# Swapping side chains in a minibinder against a Fido domain protein

The target is a Fido domain-containing protein from Caulobacterales, possibly just one domain of it. Its site is mostly helical and mixes hydrophobic side chains with charged and polar ones.

Target sequence: MSWRDSRRSLPSSASEPRWFTVDDLIATNLAVVAATQEPYALRDPQLLESASAVPANSWHYGGERDIVALAAVLLFAVARNHPFLQGNKRTGFAAAINFLALNGWAVTASFDAVHFAELIVDVLEGAAEPEAFAAALRPYVESVTAD

Starting 67-residue minibinder: MTKKQRKFLKKLLKELGIEEKKWDGFIDFLFKKFGVFPAYFDDDGDDDDVKVKFSEKELEILKKFLE

A model of the two together, with the target as the first chain:
Amino acid sequence: MSWRDSRRSLPSSASEPRWFTVDDLIATNLAVVAATQEPYALRDPQLLESASAVPANSWHYGGERDIVALAAVLLFAVARNHPFLQGNKRTGFAAAINFLALNGWAVTASFDAVHFAELIVDVLEGAAEPEAFAAALRPYVESVTAD
Amino acid sequence: MTKKQRKFLKKLLKELGIEEKKWDGFIDFLFKKFGVFPAYFDDDGDDDDVKVKFSEKELEILKKFLE
Repeated sequence: MSWRDSRRSLPSSASEPRWFTVDDLIATNLAVVAATQEPYALRDPQLLESASAVPANSWHYGGERDIVALAAVLLFAVARNHPFLQGNKRTGFAAAINFLALNGWAVTASFDAVHFAELIVDVLEGAAEPEAFAAALRPYVESVTAD
Repeated sequence: MTKKQRKFLKKLLKELGIEEKKWDGFIDFLFKKFGVFPAYFDDDGDDDDVKVKFSEKELEILKKFLE
């Protein structure tokens, strides 16, 4: 038990995050496709369930403690698994941003839309790693701590 | 959203070949989720410090992402 107790000495950012659920991802995709008049369908419920579990598994079994890296993991799990009929990339990105906010982190990014879009596409096409996206985003992530 | 920011996003979506009936939804996504995308165009714009012009390659990347 002593090794598990050493986790309590980590900074507050080492607390287990609140995870995006299957229902959160469905709500995100519904909002995304409704806004653009695209049809909603859950193409593969098991791929959605799998995608929703990846960030928590990375935290529990992979030892990942960087909240921005976990947001990237969520984005690419959704976009790569392609569980919805439409809007999987937009849903993954929106979910990543909302996951950070749920855990007390705001994205205050400046004008970088093309750069982030390129990184996302590159990772999905195998030309870059998810860690490159996390590294590019990290400078724009700030704690929403009062005071 | 300012009138200038909305005009800019409409021009971008037109260049991307997105159907006009879908523009409001994509504008909402780009403004709310990319959040800071149009922040450089001040509605009092007497400045020309920020020129947002996308190359053909950049437009293709944005199109792939928004699909």

Nothing here is measured: all structures and binding outcomes are computational predictions. Each candidate makes swaps in the best binder so far, which I call the baseline.

## E58Y, L66M and E67S

Binder E58, in helix 3, rests on target V114, while L66 and the terminal E67 make backbone hydrogen bonds to target R90. With these swaps introduced, predicted affinity falls sharply. The candidate has no reliable pose, and no single swap can be blamed.

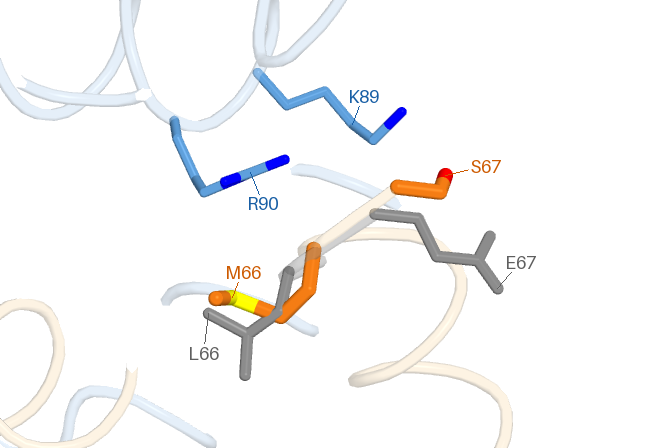
E67S and L66M near target K89 and R90, with old side chains gray, new ones orange and target residues blue. Here and below, any dashes link polar atoms that lie close in one sampled model; only those that persist from model to model count as bonds in the text.

## F37Q, L66V and E67H

Binder loop residue F37 has no stable contact, whereas L66 and E67 bond to target R90. The predicted verdict is greatly reduced binding. No convincing complex emerges, and the altered tail, shared with the previous candidate, is one suspect.

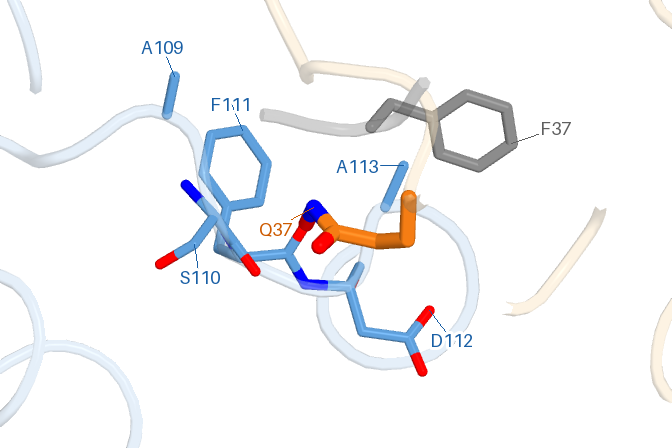
F37Q beside target residues A109 through A113.

## F26L

Binder F26, in helix 2, lies against target T36 and R90. The expected effect on affinity is beneficial, so F26L enters the baseline. Leucine keeps both contacts, and binder K22 gains a salt bridge to target E38. The smaller hydrophobic side chain may let the helix settle more comfortably.

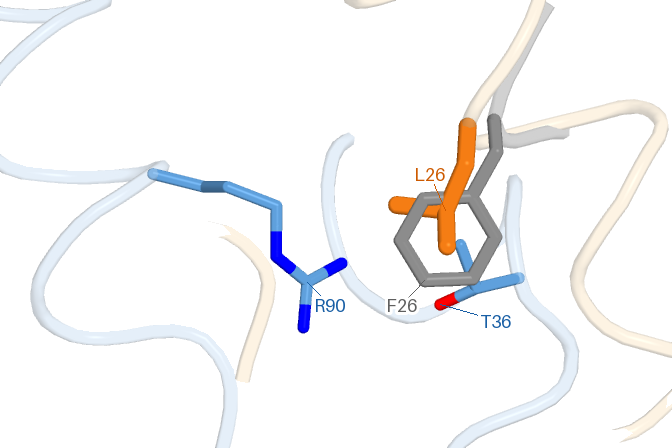
F26L with target T36 and R90.

## K22Y and F29Q

In binder helix 2, K22 touches target T36 and pairs with target E38, while F29 leans on target R90 and F93. With both swapped, modelled affinity drops steeply. The pose is uncertain, but losing either the charge pair or the aromatic packing could be responsible.

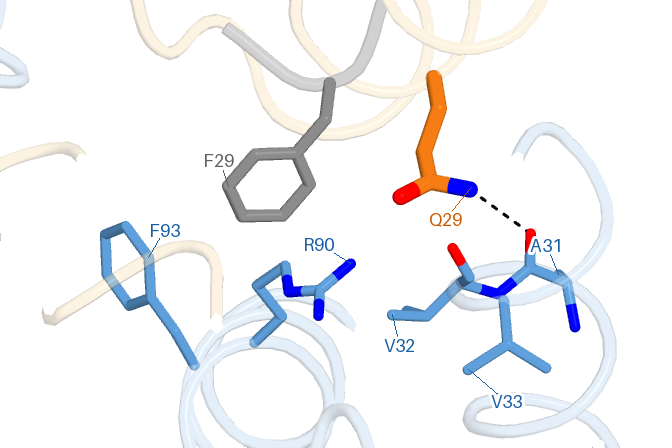
F29Q with target A31, V32, V33, R90 and F93.

## F29Q, F54Y and I61T

Binder F29 meets target R90 and F93, loop residue F54 meets target V114, and I61 in helix 3 meets target A117 and E118. The computed verdict is much weaker binding, without a dependable pose. All three swaps add polarity, which plausibly suits these largely nonpolar contacts poorly.

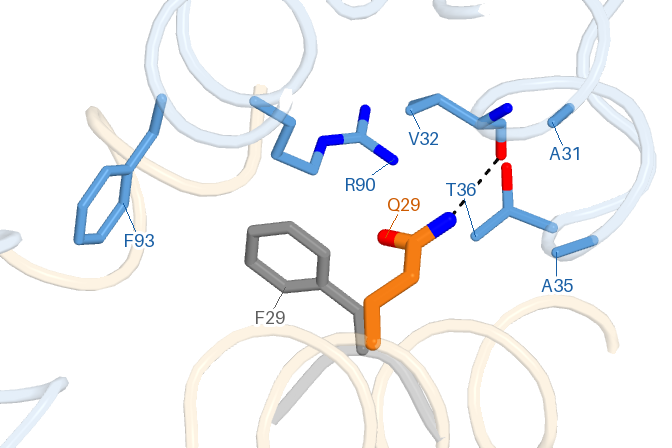
F29Q with target residues including A35, T36, R90 and F93.

## K22Y

This candidate changes only the binder lysine that contacts target T36 and E38. The predicted effect on affinity is strongly detrimental, and the binder cannot be placed reliably. Tyrosine is bulky and cannot replace the salt bridge, a likely cause. This swap alone could account for the K22Y and F29Q result.

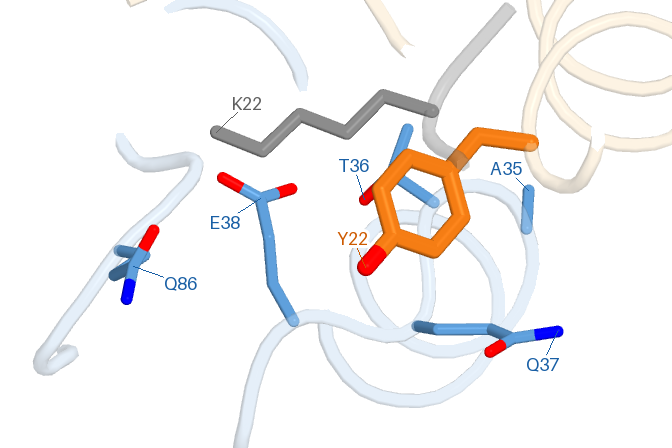
K22Y with target A35 through E38 and Q86.

## Y40F and E67M

In the baseline, binder loop residue Y40 hydrogen-bonds to target D112, and E67 to target R90. With these swaps in place, predicted affinity falls. F40 has no lasting contact, and M67 only grazes target K89. Phenylalanine lacks tyrosine's hydroxyl, but either lost bond could explain the decline.

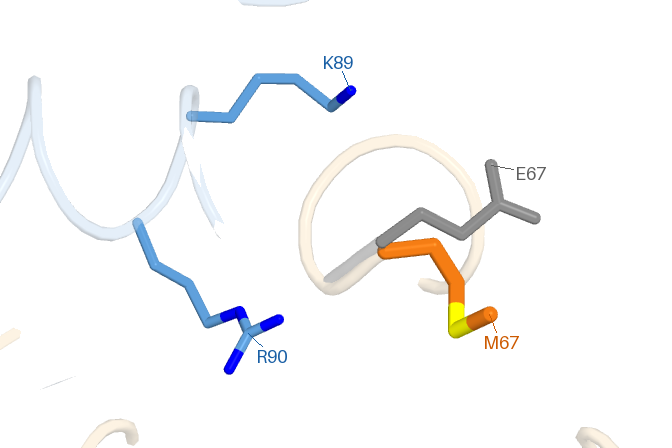
E67M with target K89 and R90.

## L66Y and E67D

Both binder residues hold target R90 through backbone hydrogen bonds. The modelled verdict is far poorer binding, with no trustworthy pose. Aspartate preserves the negative charge, so terminal charge apparently isn't enough when the side chain shortens and its neighbour grows.

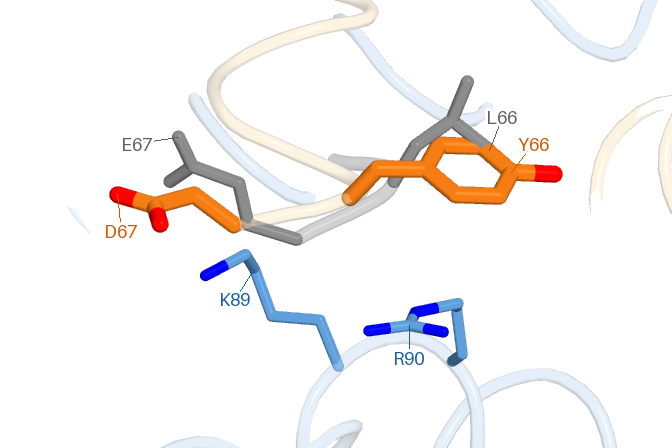
E67D and L66Y with target K89 and R90.

## F31Y and K64Y

Binder F31, in helix 2, has no regular target partner. K64, in helix 3, touches target V121, forms a salt bridge with target E125 and makes a backbone hydrogen bond to target K89. The expected effect on affinity is favorable, and both swaps join the baseline.

Y64 loses the salt bridge, keeps the other contacts and now also lies against target K89. Y31 still makes no stable contact. Ring packing at position 64 seems the likelier explanation, though neither swap is tested alone.

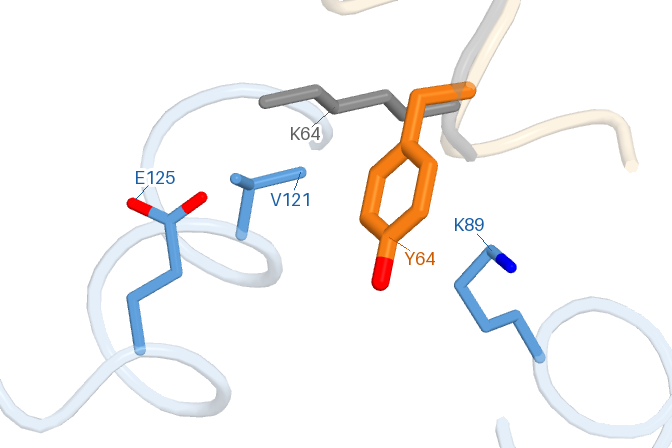
K64Y with target K89, V121 and E125.

## G25H

Binder G25, in helix 2, just brushes target A35 and T36. With histidine introduced, computed affinity plunges, and no clear pose remains. Glycine probably allows a close approach that leaves no room for a ring.

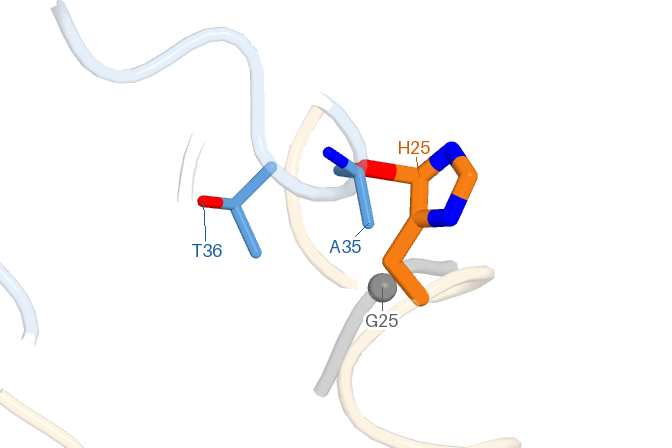
G25H with target A35 and T36.

## K22R, F29M and Y40I

Binder K22 engages target T36 and E38, F29 sits on target R90 and F93, and Y40 now only skims target D112 and V114. The predicted verdict is severely reduced binding, with the pose unresolved. Charge at 22 and hydrophobicity at 29 both survive, so shape may matter, but the three effects cannot be separated.

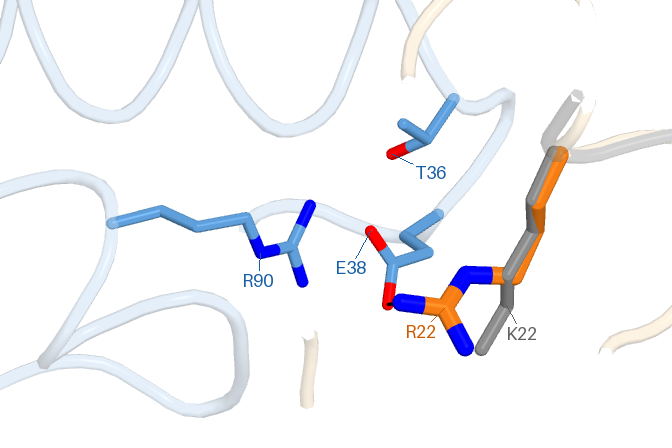
K22R with target T36, E38 and R90.

## E67H

Binder E67 contributes a backbone hydrogen bond to target R90. The computed effect on affinity is heavily detrimental. Yet H67 keeps that bond, and binder Y40 and L62 gain contacts with target D112 and V114, respectively. The contacts don't explain this result. Losing a negative charge near target K89 and R90 is one possibility.

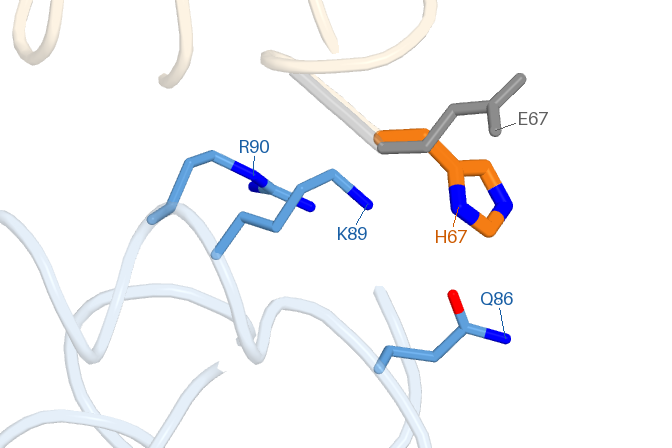
E67H with target Q86, K89 and R90.

## K21L, F37Y and F65W

Binder K21, in helix 2, touches target Q37 and makes a backbone hydrogen bond to it. F37 has no consistent partner, and F65 in helix 3 nestles among target F93, A117 and I120. With all three swapped, expected affinity falls a long way. There is no credible pose to inspect, though tryptophan may be too large for that hydrophobic patch.

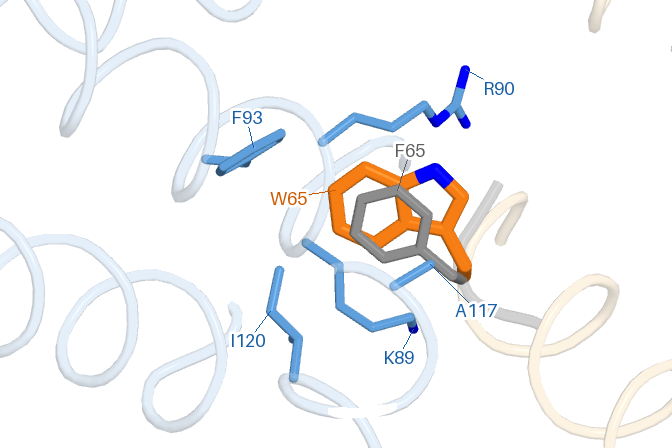
F65W with target K89, R90, F93, A117 and I120.

## K21Y, F34R and E58L

Binder K21 contacts target Q37, and F34 in helix 2 sits among target F93, F111, A113, F116 and A117. E58 touches target V114, near the like charge of target E118. The modelled verdict is much reduced binding, with no settled pose. Forcing arginine's charge into a nonpolar cluster is a plausible but unproven cause.

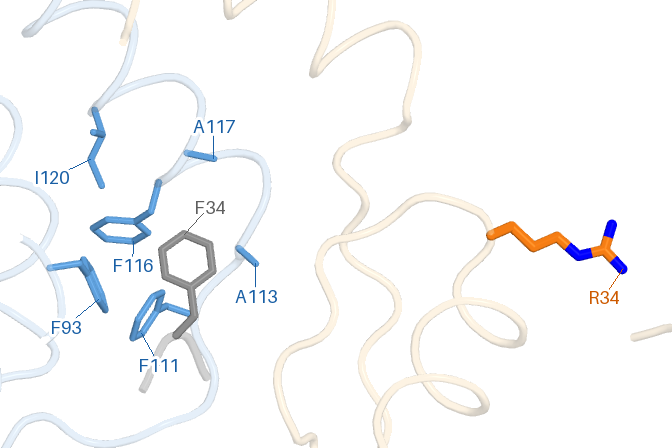
F34R, laid onto the earlier design's pose, with target F93, F111, A113, F116, A117 and I120.

## K33F, F37M and A39Q

Binder K33, in helix 2, touches target F93 and hydrogen-bonds to target N98. Binder loop residues F37 and A39 have no persistent contacts. The predicted effect on affinity is beneficial, and all three swaps carry forward.

F33 gives up the hydrogen bond but covers target F93, A94 and I97. M37 reaches target A113, and Q39 grazes target D112. Binder Y40 settles against target D112 and V114, while F29 leaves target F93. Broader hydrophobic coverage probably helps, although the credit belongs to the set.

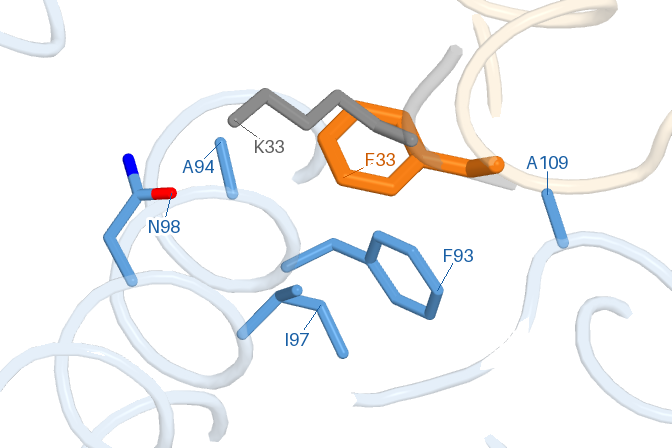
K33F with target F93, A94, I97, N98 and A109.

## K32E, D42S and F54L

Binder K32, in helix 2, scarcely reaches target A109. In the binder's loops, D42 has no stable contact and F54 rests on target V114. With these swaps introduced, predicted affinity rises, making this the baseline. E32, S42 and L54 show the same contact pattern as their predecessors, so the contacts leave the gain unexplained.

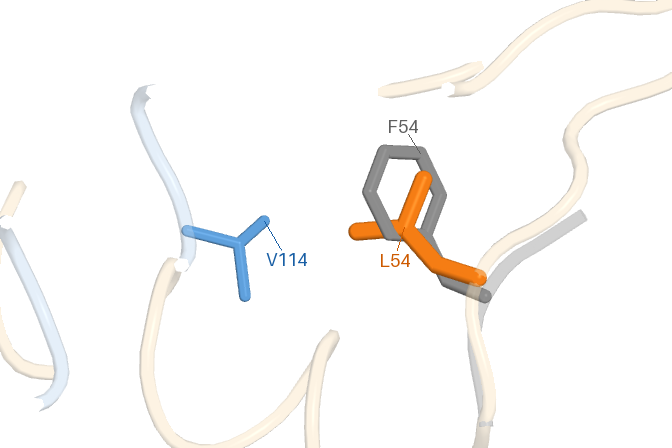
F54L with target V114.

## E32K, F33K and L54F

These swaps restore three starting residues. Binder E32 brushes target A109, F33 covers target F93, A94 and I97, and L54 touches target V114. The computed verdict is far weaker binding.

K32 has no steady partner, K33 keeps target F93 and A94 but loses I97, and F54 still meets target V114. Binder Y40 loses target V114, while F34 gains backbone hydrogen bonds with target S110 and F111. The lost nonpolar packing may outweigh those new bonds.

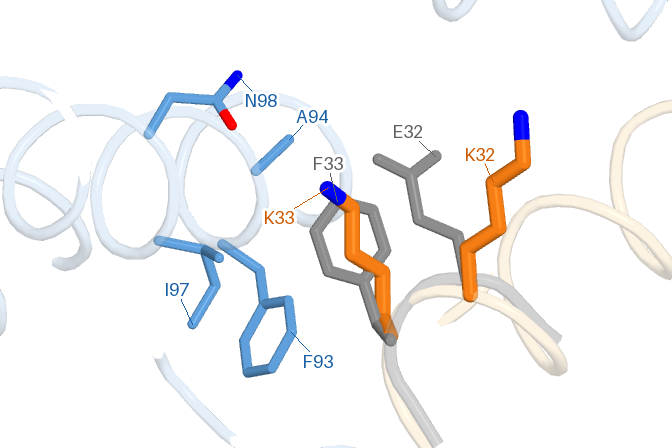
F33K and E32K with target F93, A94, I97 and N98.

## L66W

Binder L66 ends helix 3 with a backbone hydrogen bond to target R90. The expected effect on affinity is severely detrimental, and no reliable pose is found. Tryptophan's bulk may displace the tail. Methionine, valine and tyrosine here also appear only in much poorer candidates, albeit alongside other swaps, so leucine's particular shape may matter.

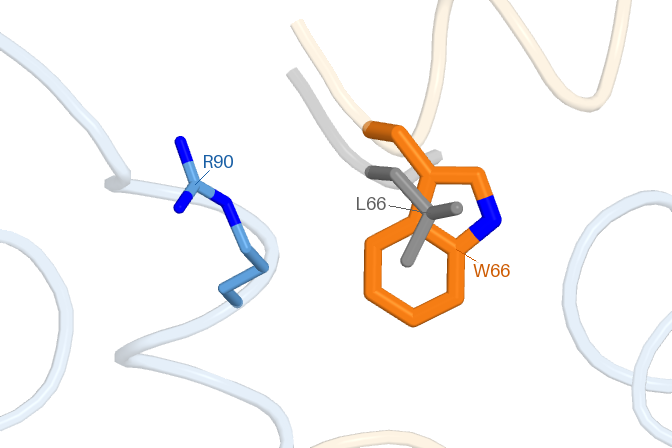
L66W with target R90.

## The resulting design

The best design is the baseline set by K32E, D42S and F54L, which also carries F26L, F31Y, K33F, F37M, A39Q and K64Y. It is predicted to bind far better than the start, and its interface is modelled with confidence.

Final sequence: MTKKQRKFLKKLLKELGIEEKKWDGLIDFLYEFFGVMPQYFSDDGDDDDVKVKLSEKELEILKYFLE

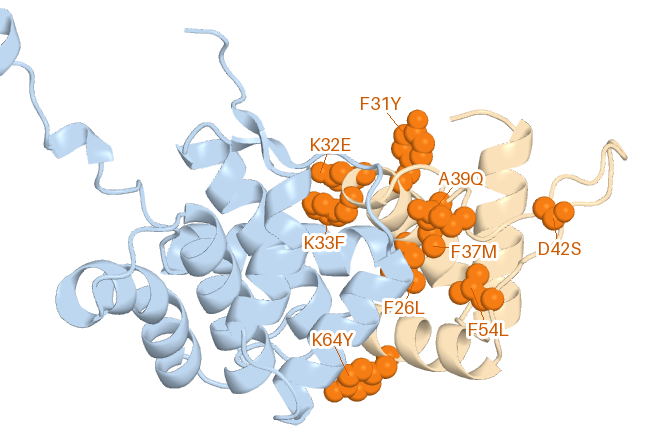
The whole final complex, with the target pale blue, the binder pale orange and side chains that differ from the start as orange spheres.

## What this target wants from a binder

The predictions favor a hydrophobic centre, with binder F33, F34 and F65 around target F93, and M37 on target A113. Binder L54, I61 and Y64 extend that coverage along target V114, A117 and V121, while L26 and F29 lie against target R90. Leucine's advantage over phenylalanine at 26 is the only gain traced to a single swap.

Around that centre, they favor specific polar partners: lysine at 22 for target E38, tyrosine at 40 for target D112, and a tail of L66 and E67 whose backbone holds target R90.

The clearest things to avoid, each predicted to be costly alone, are tyrosine at 22, histidine in place of G25 or E67, and tryptophan at 66. Combined swaps argue more tentatively against glutamine at 29, positive charge at 33 or 34, and extra bulk at 65.